Interviewer: The target is the transcription antitermination protein NusB from an unclassified Bacteriovorax: MNQANFNNKTVAREYAFKFIYKLFLKDFNLEKDEILNDEFNLDQAILEFEDSYIKEDDEHLDNNLNPSIQKFGKDLVKGYLSKEAQVVDLISTFLQKRSFSSIGNIEKAVLCLGVYELQFTETPGKVVINEYINLVKKFGPKESFAFINGILDKVNKELN

The starting design is a 64-residue minibinder: MEEDEREAVIRLLRLLDEISETDDPEEYRELLDRLEEEAKRYPDRPIVYLVRIVFRLLRRRAER

Co-folded model of the target and the binder:
Amino acid sequence: MNQANFNNKTVAREYAFKFIYKLFLKDFNLEKDEILNDEFNLDQAILEFEDSYIKEDDEHLDNNLNPSIQKFGKDLVKGYLSKEAQVVDLISTFLQKRSFSSIGNIEKAVLCLGVYELQFTETPGKVVINEYINLVKKFGPKESFAFINGILDKVNKELN
Amino acid sequence: MEEDEREAVIRLLRLLDEISETDDPEEYRELLDRLEEEAKRYPDRPIVYLVRIVFRLLRRRAER
């Protein structure tokens, strides 16, 4: 097993998470609409984001995002955006009395990418859940863990 | 350490949400300045790196 490939996918998921988090901020609503209309706009948004990303991520200061990380991360972003309505609909069925719009943006980004992978990729469900739980532990409020874990587990059981 | 990380997450995410809901350009700029100052209080936390990535992009948009 190539250990570097496992690390690359984890790094790519974190990259995609940060990009999607940005797109949930109202400041980027127009950019998101432009991305949905033309893949060229996604490429431009990724270039801008990567410039800021590299300057602030000490882990990657001397290791630019390699082509494998960029491809996997971009494919996650593009795949999710193409399926967003279906992903949000599925998440919403497990929210009971709470609306999707009431969820914090960190939680939205984690749930959306995690459910996208569970629903539309071949990655084993336990791997997906572990990867996205680690993201919410790293970036989200402490109380978000149980909420995120509960939703991802329910979705995984429903689909697998 | 765990309390410091929780405090950083809460303060910084709240500021990002407030900035996102602000329409007044002068108030928006003031909130961006406060975000930058708050991030300096919590160096080397993962949330701070995310905040700085986003802050740079928000600053560029505010200057347009």

Where do they meet?

Designer: Binder helix 3 lies across target Y21, F28, F49, Y53 and F139, an aromatic surface edged with charged residues. Helix 1 reaches target K26, I106 and P141. All structures and binding outcomes here are computed predictions, not measurements.

Interviewer: Take V9D/Y28I/L57F/R61K. Binder V9 touches target G140 and P141, Y28 hydrogen-bonds to target D27, L57 nestles against target F28 and F49, and R61 pairs with target E31. Is this mutant predicted to bind more tightly than the start?

Designer: No, predicted binding is much weaker. Binder F57 keeps leucine's neighbours and K61 reaches target D27, but D9 and I28 lose contact. Those losses may contribute, though no substitution is isolated.

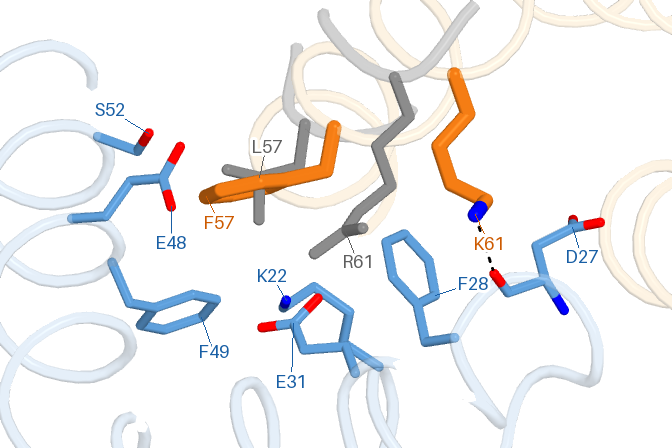
L57F/R61K near target F28, E31 and F49, with old side chains gray, new ones orange and target residues blue. Here and below, any dashes link polar atoms that lie close in one sampled model; only those that persist from model to model count as bonds in the text.

Interviewer: Binder E2, R6 and R56 form salt bridges with target K142, E143 and E56, respectively, and V9 meets target P141. Does E2T/R6A/V9S/R56K weaken the interaction?

Designer: Yes, the modelled interaction weakens. Binder K56 preserves its bridge, but the shorter helix 1 side chains all disengage, probably loosening that end.

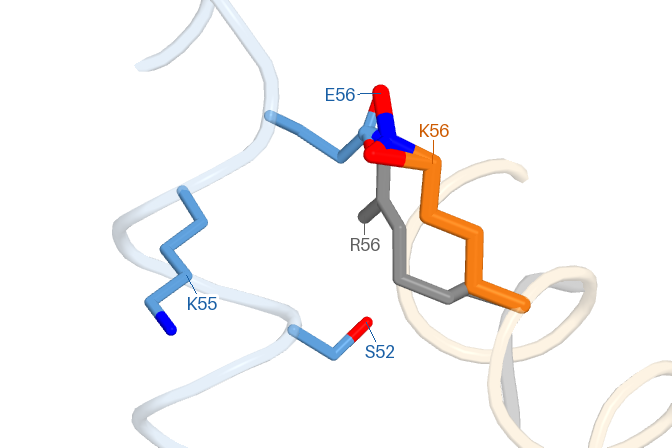
R56K beside target S52, K55 and E56.

Interviewer: Binder E5 grazes target K138, L50 sits against target K18, Y21 and F139, L57 meets target F49, and R60 pairs with target D51. Up, down or flat after E5N/L50R/L57I/R60H?

Designer: Far down in the prediction, with no reliable placement of the binder. I suspect R50, which brings positive charge into an aromatic patch beside a target lysine.

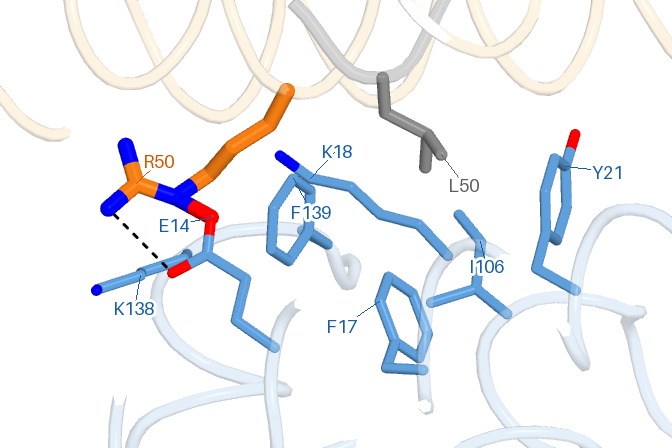
L50R among target K18, Y21 and F139.

Interviewer: Binder V9 touches target P141, D17 brushes target N105, E21 pairs with target K26, and L50 occupies that same patch. Summarise the consequence of V9N/D17N/E21Y/L50K.

Designer: Greatly reduced predicted binding, and again no trustworthy arrangement. Burying a charge at binder position 50 could explain both this mutant and the previous one, although each carries other substitutions.

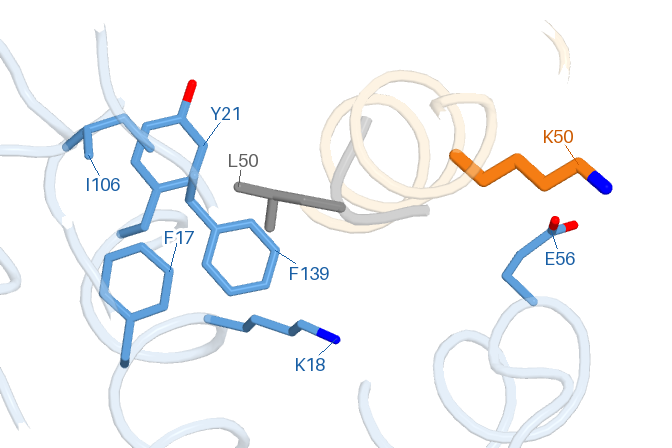
L50K overlaid on the earlier design's pose, near target K18, Y21 and F139.

Interviewer: Binder D17 skims target N105, Y28 bonds to target D27, P46 rests on target K138 and F139, and R60 bridges to target D51. True or false: D17E/Y28E/P46L/R60Y strengthens binding.

Designer: False; computed binding is far weaker, and the complex is too uncertain to read contacts from. Binder E28 might repel target D27, and Y60 cannot form a salt bridge.

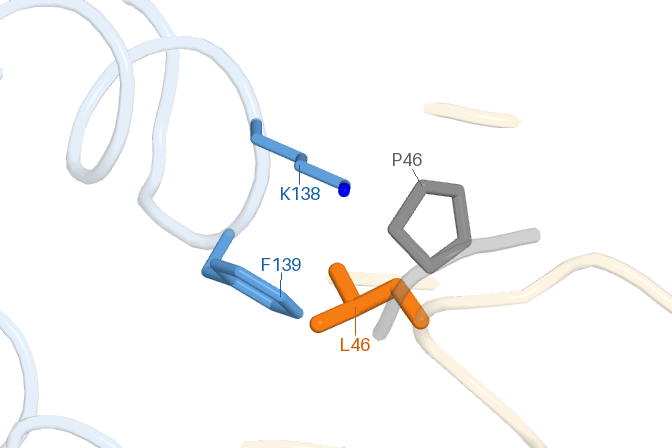
P46L overlaid on the earlier design's pose, beside target K138 and F139.

Interviewer: Binder S20 bonds to the target's K26 backbone, P46 and L50 share target F139, and I53 lies against target F49, S52 and Y53. Does S20A/P46V/L50V/I53G bind more tightly?

Designer: No, it is predicted to bind far more weakly. The binder sits differently, and none of these positions holds contact. Trimming L50 and I53 probably removes central packing, and glycine may also destabilise the helix.

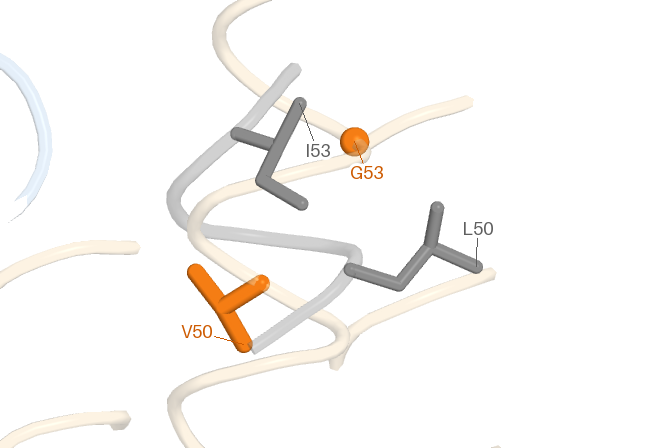
I53G/L50V with the earlier binder overlaid on the mutant's pose and no target residue within drawing range.

Interviewer: Binder D17 lightly touches target N105, Y49 grazes target E56 and D58, V54 meets target Y21, and L58 covers target D27 and F28. Does D17E/Y49R/V54M/L58M weaken the interaction?

Designer: No, the predicted interaction tightens, and this becomes the working design. Binder E17 hydrogen-bonds to target Y21 and N105, R49 pairs with target D57, M54 spans target Y21, K22 and F28, and M58 stays on target F28. Longer reach and complementary charge plausibly help, but I cannot apportion the credit.

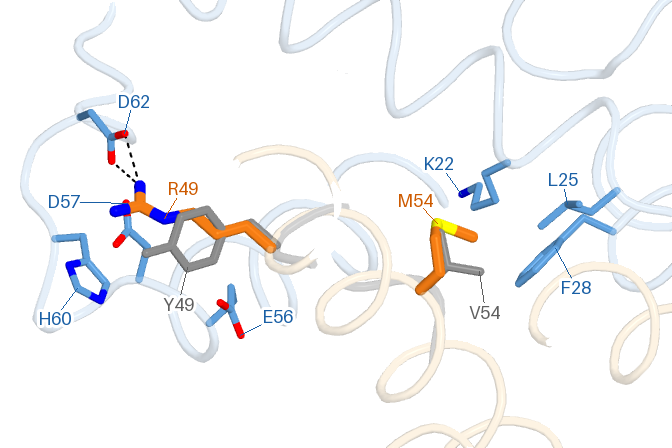
Y49R/V54M with target K22, F28, D57 and H60.

Interviewer: Binder R49 now bridges to target D57, and R56 to target E56. Up, down or flat after R49Q/R56M?

Designer: Flat, as modelled, so the working design stays. Both bridges vanish, leaving binder Q49 on target H60 and M56 on target S52. These charge pairs seem dispensable, perhaps because water competes for them.

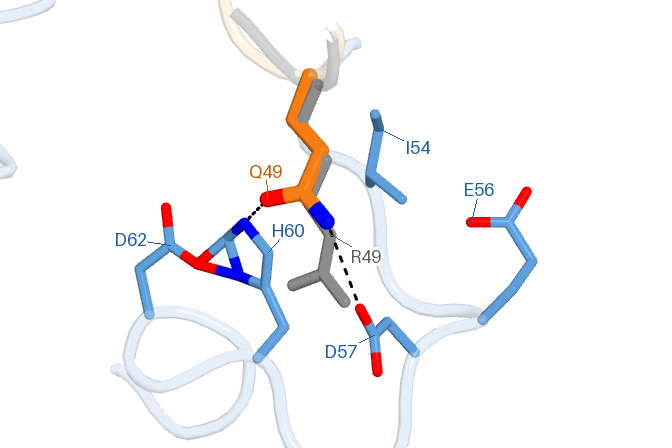
R49Q near target E56, D57 and H60.

Interviewer: Binder Y28 bonds to target D27, P46 touches target F139, and R56 and R64 pair with target E56 and E48. Summarise the effect of Y28W/P46I/R56Y/R64K.

Designer: Reduced binding is predicted. Binder W28 only brushes target D27, Y56 retains just target S52, and I46 and K64 disengage. Several modest losses around the rim may add up.

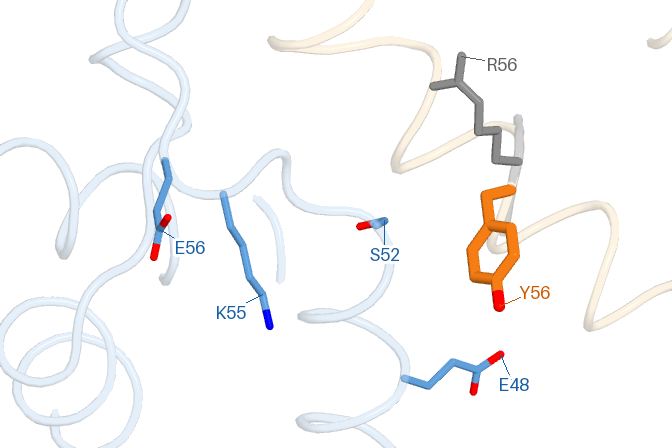
R56Y beside target S52, K55 and E56.

Interviewer: Binder M1 grazes target K137, I10 meets target P141, and P46 and L50 flank target F139, with the leucine also on target Y21. True or false: M1L/I10V/P46A/L50A strengthens binding.

Designer: False; expected binding gets weaker. Binder L1 and V10 have no lasting contact. A46 keeps proline's partners, but A50 no longer reaches target Y21. The side chains at binder positions 10 and 50 may simply be too short.

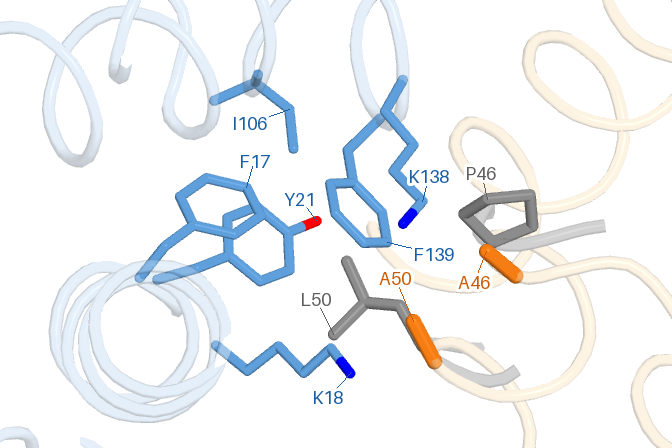
L50A/P46A with target K18, Y21, K138 and F139.

Interviewer: Binder I10 touches target P141, E21 meets target K26, P46 rests on target F139, and R61 engages target D27, F28 and E31. Does I10V/E21R/P46E/R61F bind more tightly than the working design?

Designer: No, modelled binding is weaker. Binder V10 loses contact, R21 and F61 merely skim the target, and E46 lands near target E14. Lost packing and repulsion between those glutamates are both plausible causes.

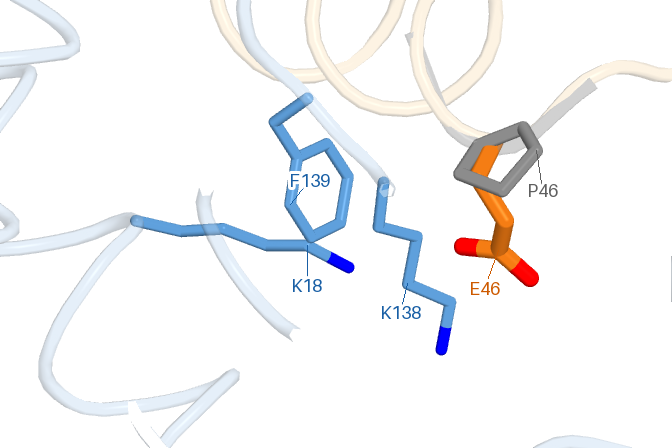
P46E near target K18, K138 and F139.

Interviewer: Binder E17 hydrogen-bonds to target Y21 and N105, while S20 lies against target L25. Does E17F/S20W weaken the interaction?

Designer: Yes, the predicted interaction weakens greatly. Binder W20 meets target K26, but F17 finds no stable partner, and binder L13 and L16 lose their packing. The bulky rings probably displace helix 1, besides costing the hydrogen bonds.

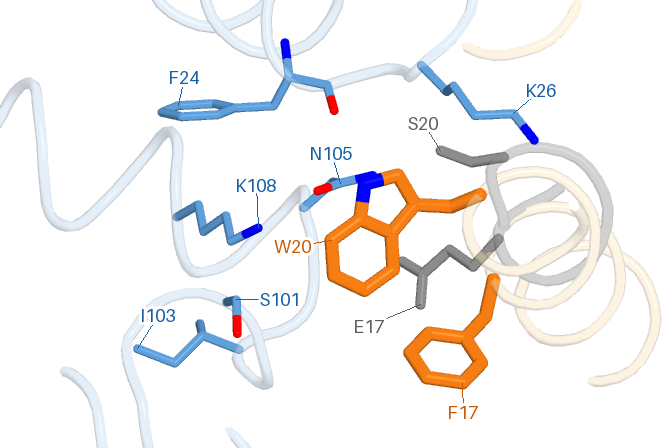
S20W/E17F near target F24, K26 and N105, with the earlier binder overlaid on the mutant's pose.

Interviewer: Binder P46 contacts target K138 and F139, and R52 pairs with target E56. Up, down or flat after P46S/R52E?

Designer: Predicted binding is flat, and neither substitution is kept. Binder S46 still touches target F139, while E52 loses the bridge. Apparently neither the proline nor that charge pair is essential, though new hydrogen bonds from helix 1 may compensate.

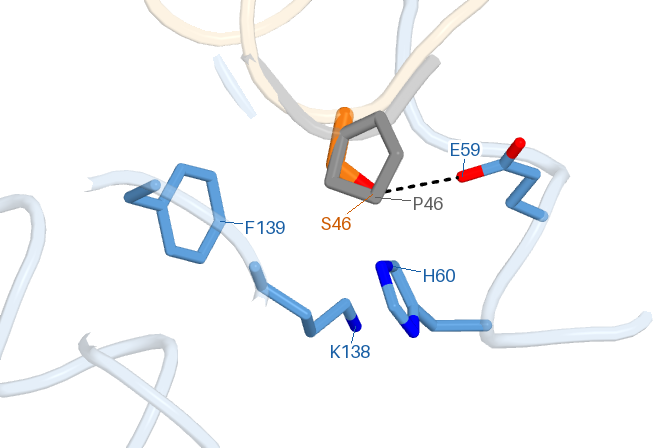
P46S beside target K138 and F139.

Interviewer: Binder I10 touches target P141, while R41 has no consistent partner on the target. Summarise the consequence of I10L/R41K.

Designer: Enhanced binding in the prediction, so both carry forward. Binder L10 covers target G140 as well as P141, and binder I47 gains target F139. Since K41 still makes no contact, leucine's fit against this loop is the likelier cause, consistent with valine falling short there.

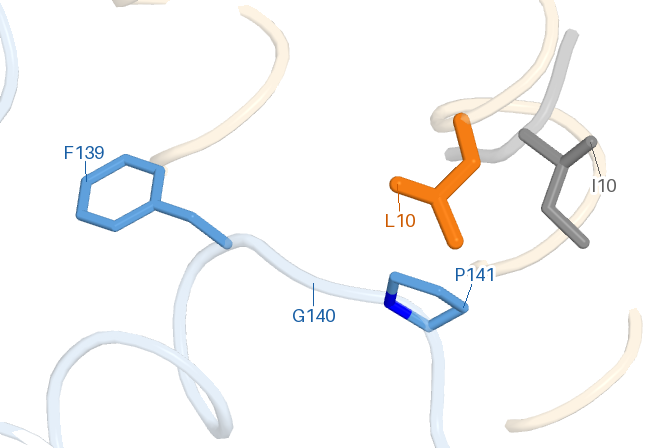
I10L against target F139, G140 and P141.

Interviewer: In this working design, binder V9 and V51 lack lasting contacts, D44 hydrogen-bonds to target H60, and R60 engages target D51 and the E48 backbone. True or false: V9A/D44N/V51I/R60K strengthens binding.

Designer: True, computed binding improves, and the mutant becomes the working design. Binder A9 and I51 remain out of contact, N44 only rests against target H60, and K60 keeps the bridge to target D51. Target F28 trades binder M54 for L57. These contacts don't explain the gain.

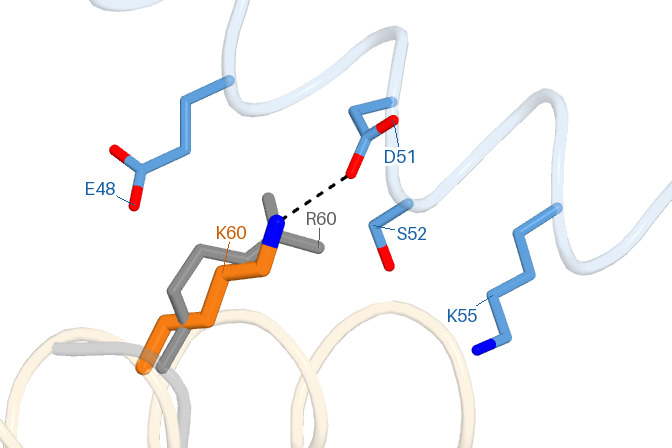
R60K near target E48, D51 and K55.

Interviewer: Binder E3 pairs with target K142, N44 touches target H60, R56 bridges to target E56 and E59, and L57 lies on target F28 and F49. Does E3P/N44V/R56H/L57E bind more tightly?

Designer: No, predicted binding is essentially unchanged, so the working design stands. Binder P3 and V44 lose contact, while H56 hydrogen-bonds to target E56. Binder E57 keeps the aromatic neighbours, pairs with target K22 and bonds to target S52. Those polar partners may offset the cost of placing a charge there.

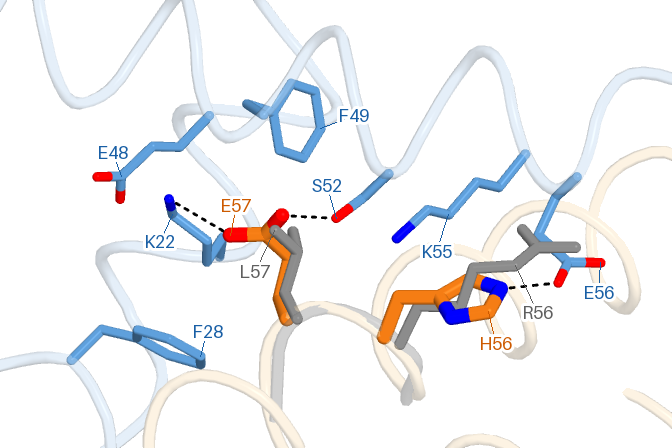
L57E/R56H among target K22, F49, S52 and E56.

Interviewer: Binder M1 has no regular contact, R6 bonds to the target backbone at K137 and G140, and R61 engages target D27, F28 and E31. Does M1S/R6H/R61I weaken the interaction?

Designer: No, the modelled interaction tightens, and these substitutions are kept. Binder S1 stays free, H6 retains the bond to target G140, and I61 lies against target D27 and F28 without a salt bridge. Compact nonpolar packing may suit that edge, though its share of the gain is unknown.

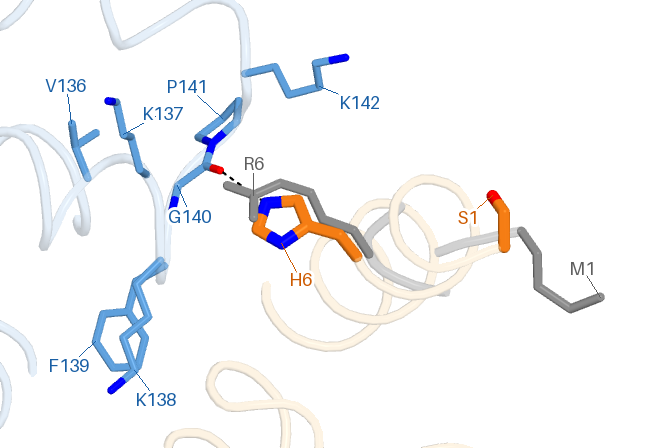
R6H/M1S near target K137, G140 and P141.

Interviewer: Which design comes out best overall?

Designer: That mutant, which is predicted to bind far better than the start. It carries M1S/R6H/V9A/I10L/D17E/R41K/D44N/Y49R/V51I/V54M/L58M/R60K/R61I.

Its sequence is: SEEDEHEAALRLLRLLEEISETDDPEEYRELLDRLEEEAKKYPNRPIVRLIRIMFRLMRKIAER

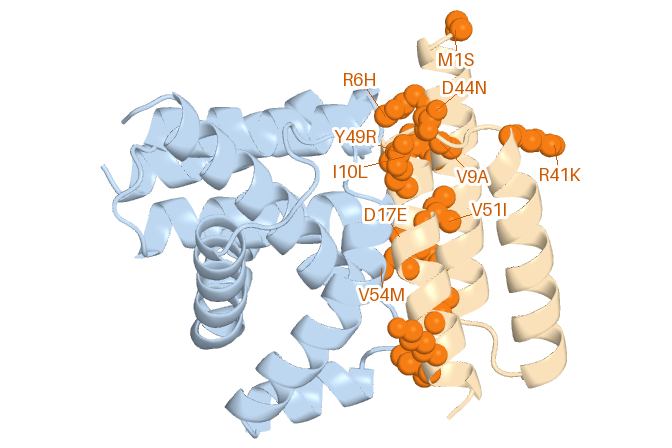
The whole final complex, with the target pale blue, the binder pale orange and side chains that differ from the start as orange spheres.

Interviewer: What does this target want from a binder?

Designer: The predictions favor a nonpolar face on binder helix 3: L50 against target Y21 and F139, I53 against target F49 and Y53, M54 reaching target Y21 and K22, and L57, M58 and I61 around target F28. On helix 1 they favor L10 against the target's G140 and P141, E17 hydrogen-bonding to target Y21 and N105, and a small residue at position 20. At the rim, the best design keeps Y28 bonded to target D27 and a positive residue at position 60 facing target D51.

Salt bridges from binder positions 49, 52 and 56 appear negotiable. Position 46 can take serine, and position 57 can take glutamate when it pairs with target K22.

Because every mutant combines substitutions, these preferences are inferences. With that caution, the predictions argue against positive charge at binder position 50, shrinking positions 10, 50 or 53, replacing Y28, larger or acidic side chains at 46, and bulky aromatics together at 17 and 20.